Engineer: The target is the ESX secretion-associated protein EspG, from Mycobacteriaceae: MITDKVAPIRHDVEPWFMSGFAFRCVWEALGLDNLPSPLSYRHRGRTYMSEVEADRTTVLARLRASLNPNRVRILEALRYPAYLLQGFGQIESGEVYRLLGVIGTTGYCAVITQDPSEQLIFGEDIQIIGCVNIDFPQVVLEALPSYEPGTRPRKEELLEDETPASALRDAKITGSILLSGSPEFTMDYQLLNADHLTLINVADDGAYVVNEGTKAFQIIPATVPNLMQVFKKIEKRQSEALAEKLSAAQADREFDALP

The starting binder is a 121-residue nanobody: EVQLVESGGGVVQPGRSLRLSCAASGFPISRYSMHWVRQAPGKGLEWIGNIDDDGSTDYNPSLKSLVTISRDDSTNTLYLQMNSLRAEDTAIYYCARGLGGGDQKRFYLYWGKGTLVTVSS

How does it sit on the target?

Analyst: Every structure and effect here is a prediction, and none comes from measurement. Numbering runs sequentially along each chain, without an antibody scheme.

CDR3 supplies most of the contacts. Its R97 forms a salt bridge with target E212, while L99, Q104 and F107 gather around target I173. The backbones of binder Y108 and L109 hydrogen-bond to target S176 and T198. In CDR1, R31 and Y32 lie against target T163, and framework L45 meets target F88 and Q90.

Engineer: The first step is L99E+G100Q+Y110H, all in CDR3. L99 rests on target I173 and I200, G100 grazes target A165 and L168, and Y110 lies against target H196 and E212. What is the impact on binding strength?

Analyst: Predicted binding strength decreases, and no reliable pose emerges. A charge among the target's isoleucines may be costly, but the three swaps cannot be judged separately.

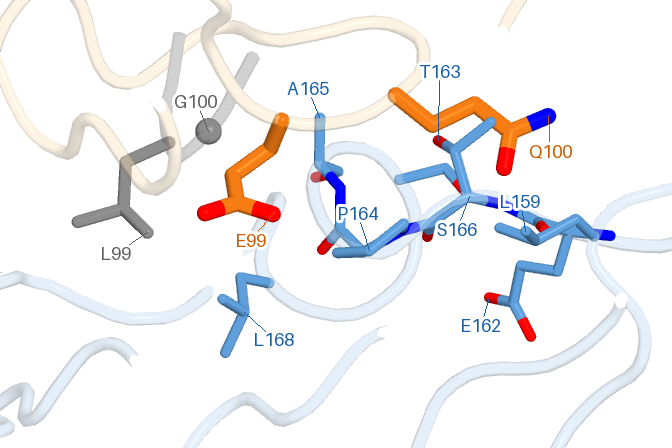
L99E and G100Q overlaid on the earlier pose near target P164, A165 and L168, with old side chains gray, new ones orange and target residues blue. Each close-up shows one of several predicted models, with close polar atoms joined by dashes; the text counts only contacts that most of the models share.

Engineer: Binder L109 touches target P164, T198 and V210. Does L109I do anything to binding at all?

Analyst: Yes, it is predicted to weaken it, so the start remains the running best. The variant's placement is uncertain. Isoleucine branches right beside the backbone, which may disturb the backbone hydrogen bond to target T198.

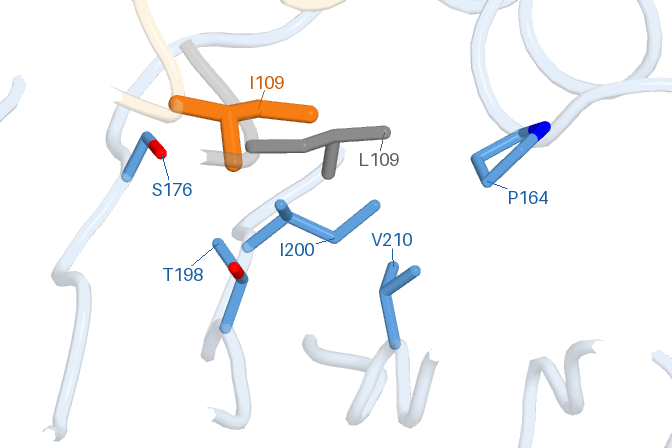
L109I beside target P164, T198 and V210.

Engineer: L109Q puts an amide at that same spot by target P164, T198 and V210. Does it weaken the interaction?

Analyst: No, the modelled interaction tightens greatly, and L109Q becomes the running best. The glutamine lies against target T198 and hydrogen-bonds to it. Elsewhere, binder Y32 gains a hydrogen bond to target E212, and framework Q39 trades target I121 for Q119 and the backbone of E118. Binder L45 loses target Q90, and binder F107 loses target S176. Glutamine probably suits this partly polar site because it offers hydrogen bonds without branching near the backbone.

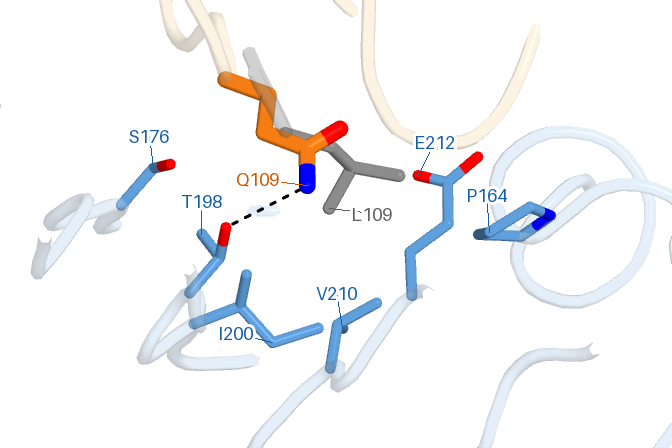
L109Q among target T198, V210 and E212.

Engineer: In CDR3, F107 covers target Q90, I173, T174 and G175. Categorise F107H: affinity-enhancing, affinity-reducing or affinity-neutral.

Analyst: Strongly affinity-reducing in the prediction, with no dependable pose. Histidine's polar ring may be a poor match for this patch, though the contacts do not settle the cause.

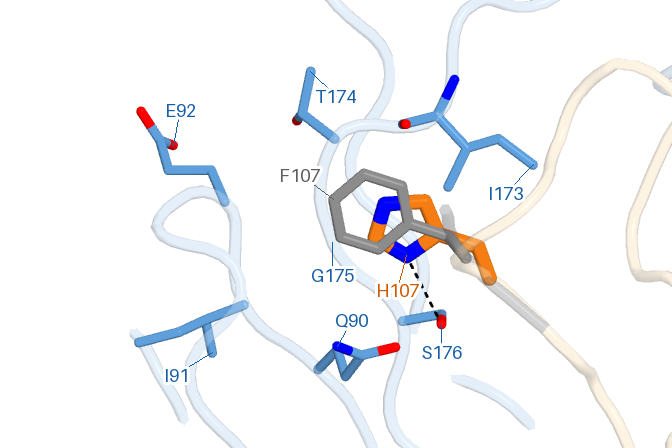
F107H with target Q90, I173, T174 and G175.

Engineer: R97, at the base of CDR3, makes the salt bridge to target E212. Is R97A an upgrade?

Analyst: No, a large predicted downgrade, and the binder cannot be placed with confidence. Alanine has neither the charge nor the reach to pair with the glutamate, so losing that bridge is the likely cause.

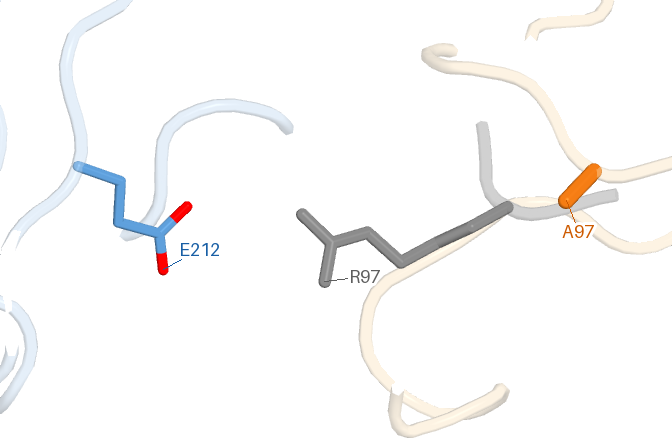
R97A opposite target E212.

Engineer: Next is R31G+L99D+Q109T. Binder R31 hydrogen-bonds to the backbone of target L159, binder L99 touches target I200, and binder Q109 bonds to target T198. What happens to binding strength?

Analyst: It is computed to fall sharply, leaving no clear pose. Each swap is suspect: glycine removes the side chain that reached the target's backbone, aspartate brings charge to a hydrophobic contact, and threonine is shorter than glutamine and branched like isoleucine.

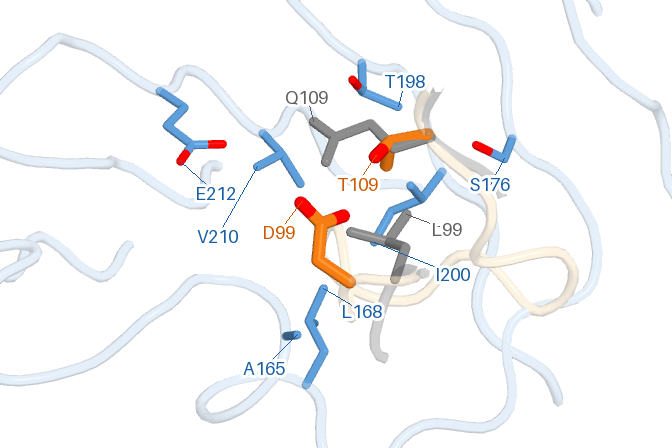
Q109T and L99D overlaid on the earlier pose near target T198, I200 and V210.

Engineer: R31V+G101Y+Y110S also replaces the arginine that reaches target L159. In CDR3, G101 shares a backbone-to-backbone hydrogen bond with target L168, and Y110 now rests on target L178. Does this step affect binding at all?

Analyst: Yes, it weakens predicted binding severely, and the binder's position is unresolved. Valine's side chain cannot hydrogen-bond, tyrosine may crowd a close backbone approach, and serine offers little packing surface. Any of these could contribute.

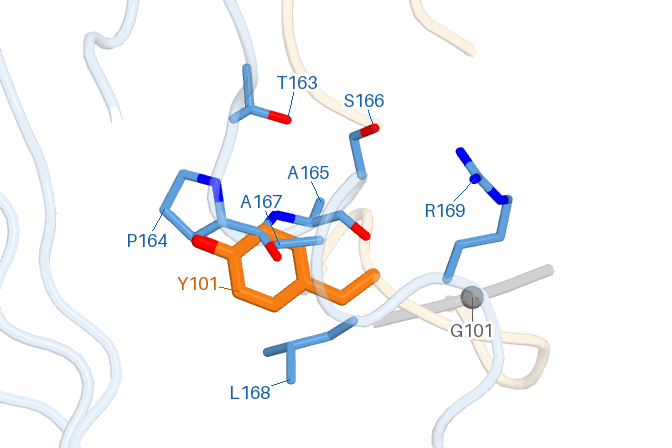
G101Y overlaid on the earlier pose by target A165, L168 and R169.

Engineer: Binder G100 only brushes target A165, L168 and R169. Does G100I weaken the interaction?

Analyst: Yes, the expected interaction is much weaker, with no trustworthy pose. Light contact need not mean spare room. The loop may pass too close to the target's helix for a side chain, or need a backbone shape that glycine adopts easily.

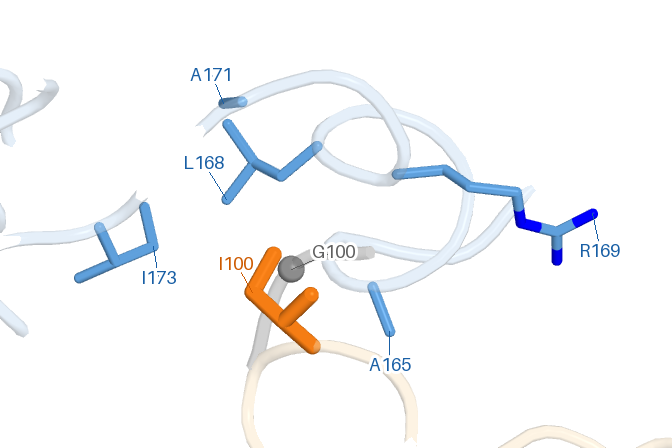
G100I near target A165, L168 and R169.

Engineer: Is Y110I an upgrade, at the CDR3 tyrosine that leans on target L178?

Analyst: No, it is modelled as a steep downgrade, without a settled pose. Hydrophobicity alone seems insufficient here, and the ring's flat shape or reach may matter. The running best still carries only L109Q.

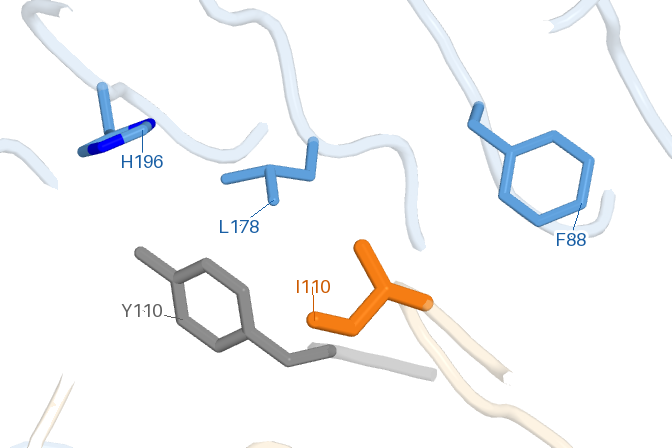
Y110I beside target F88, L178 and H196.

Engineer: Take G102K+Q104N+F107G, all in CDR3. G102 skims target R169. Binder Q104 touches target I173 and hydrogen-bonds to its backbone, while binder F107 covers target Q90 and I173 through G175. Is that an upgrade?

Analyst: Yes, a predicted upgrade, and all three swaps join L109Q in the running best. Binder K102 has no lasting target contact. N104 stays against target I173 and bonds to the backbone of target A171, while binder G107 only grazes target I173 and S176.

The pose also shifts. Framework Q39 leaves target E118 and Q119 to touch target V96 and hydrogen-bond to R98 there. Binder L45 regains target Q90, and binder Y32 loses its bond to target E212. Removing the ring may let the nanobody settle differently, but no single swap can take the credit.

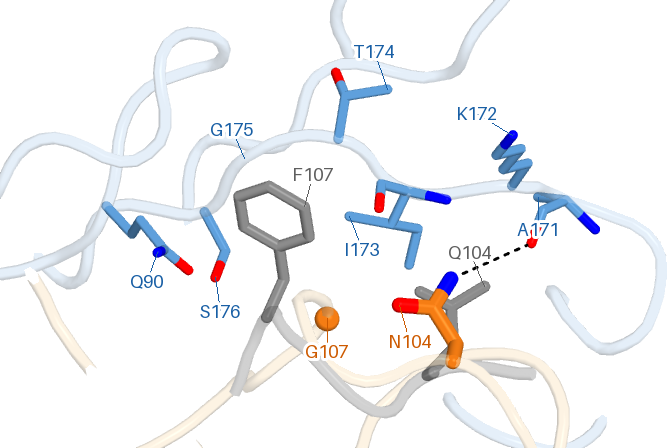
F107G and Q104N with target Q90, A171, I173 and S176.

Engineer: D58, in CDR2, has no stable contact with the target. Identify the impact of D58E on binding strength.

Analyst: Predicted binding strength is essentially unaffected, and the swap is not kept. Glutamate finds no steady partner either, so preserving the charge away from the interface probably changes little.

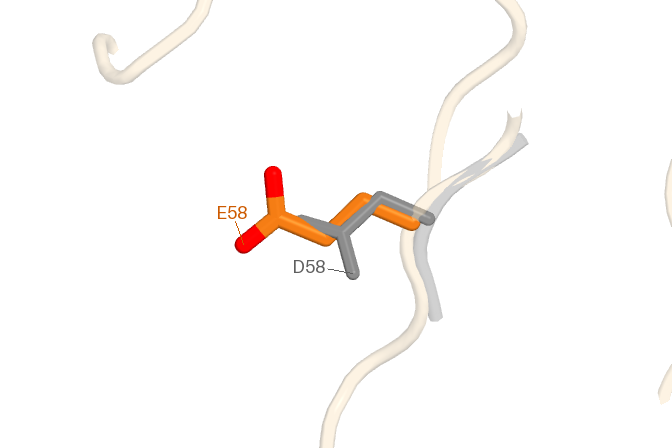
D58E, with no target residue close enough to draw.

Engineer: Now R31K+Y32W+L99D. In CDR1, R31 bonds to the backbone of target L159, and Y32 lies on target T163. Binder L99 now nestles among target P164, L168 and I173. Does the combination do anything to binding?

Analyst: Yes, computed binding is far weaker, and no convincing pose appears. Aspartate in that hydrophobic patch is a plausible cause, although the shorter lysine and bulkier tryptophan could also hurt.

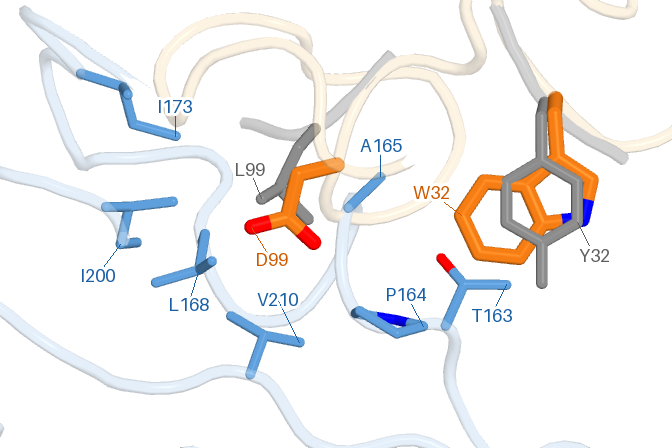
L99D and Y32W overlaid on the earlier pose near target T163, P164, L168 and I173.

Engineer: Binder R97 still pairs with target E212. Does R97Y weaken the interaction?

Analyst: Yes, the prediction is a large loss, with the placement left uncertain. Tyrosine is big and can hydrogen-bond, yet it fares badly as alanine did, which suggests that the positive charge matters.

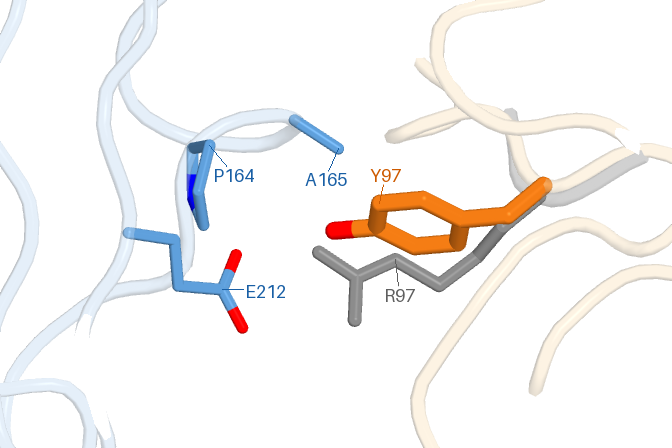
R97Y overlaid on the earlier pose near target P164, A165 and E212.

Engineer: Categorise P28T+L99F+R106Q by its effect on affinity. P28, in CDR1, has no steady partner, and binder L99 touches target P164, L168 and I173. In CDR3, R106 lies along target Q90 and T174, bonds to the backbones of target E92 and T174, and uses its own backbone to bond to target S176.

Analyst: Heavily affinity-reducing, as modelled. Binder T28 stays out of contact. F99 keeps the leucine's partners and adds target T198, I200 and V210, but binder Q106 merely brushes target I173 and T174. The pose shifts: binder Q39 returns from target V96 and R98 to E118 and Q119, binder L45 loses target Q90, and binder Y32 regains target E212.

Losing the arginine's hydrogen bonds may outweigh the added packing, or the larger ring may itself displace the binder.

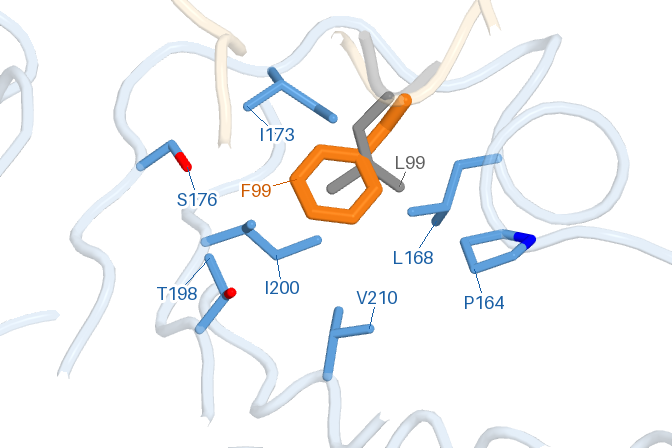
L99F among target P164, L168, I173, T198, I200 and V210.

Engineer: Binder G100 lightly touches target A165, L168, R169 and I173 in the running best. Is G100L an upgrade?

Analyst: No, a major downgrade is expected, and there is no reliable pose. Leucine branches farther out than isoleucine, so the trouble is probably bulk or lost glycine flexibility, whatever the branching.

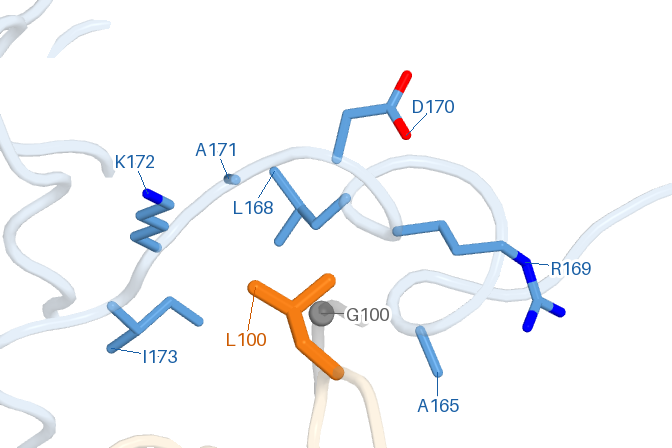
G100L beside target A165, L168, R169 and I173.

Engineer: G100H+G107E+Y110L changes that same glycine, along with binder G107, which skims target I173 and S176, and binder Y110, which rests on target L178, H196 and E212. What is the impact on binding strength?

Analyst: Predicted binding strength drops greatly, with no well-defined pose. This fits the earlier losses from single swaps at binder positions 100 and 110, while the glutamate's share is unknown.

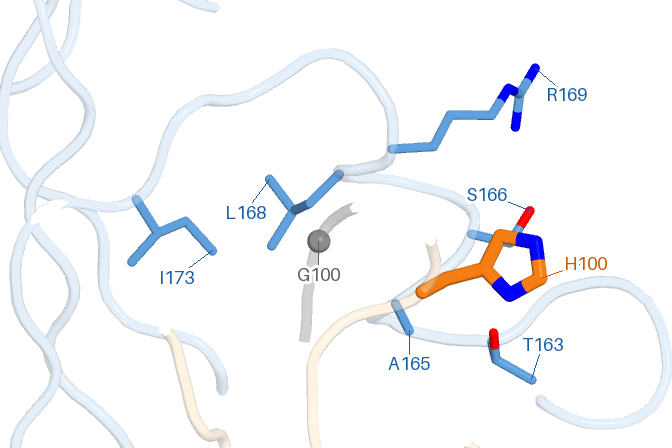
G100H overlaid on the earlier pose near target A165, L168, R169 and I173.

Engineer: Which design is best overall?

Analyst: The one carrying G102K+Q104N+F107G+L109Q. It is predicted to bind far better than the start, and its interface is modelled with confidence.

Its sequence is: EVQLVESGGGVVQPGRSLRLSCAASGFPISRYSMHWVRQAPGKGLEWIGNIDDDGSTDYNPSLKSLVTISRDDSTNTLYLQMNSLRAEDTAIYYCARGLGGKDNKRGYQYWGKGTLVTVSS

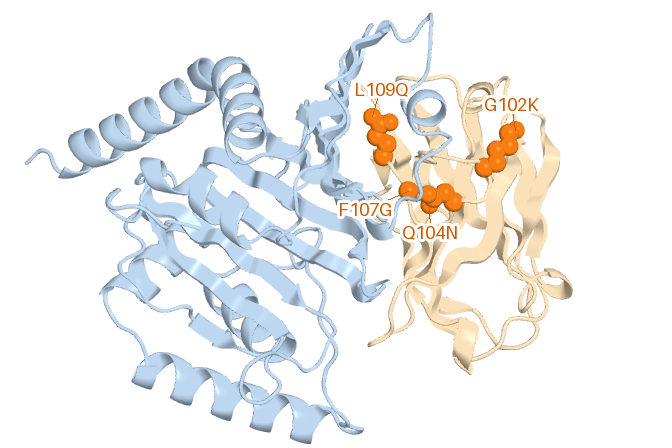
The whole final complex, with the target pale blue, the binder pale orange and the side chains that differ from the start as orange spheres.

Engineer: What does this target want from a binder?

Analyst: The predictions favor a CDR3 with positively charged R97 facing target E212, glycine at 100 beside the target's helix, and aromatic Y110 against target L178 and H196. At binder position 109 they favor glutamine, the only swap that helps on its own. In the final pose it touches target P164 and V210, and hydrogen-bonds to target E212 through its side chain and to target T198 through its backbone.

Less certainly, since these change only in combinations, they favor leucine at 99 in the target's P164, L168 and I173 patch, arginines at 31 and 106 reaching the target's backbone, and K102, N104 and G107 as a set. Framework Q39, L45, Y94 and W111 extend the interface around target F88, V96 and R98, though no swap tests them.

The predictions argue against removing the charge at binder position 97, adding bulk at 100, histidine at 107, and isoleucine at 109 or 110. Acidic residues at 99 are probably best avoided too.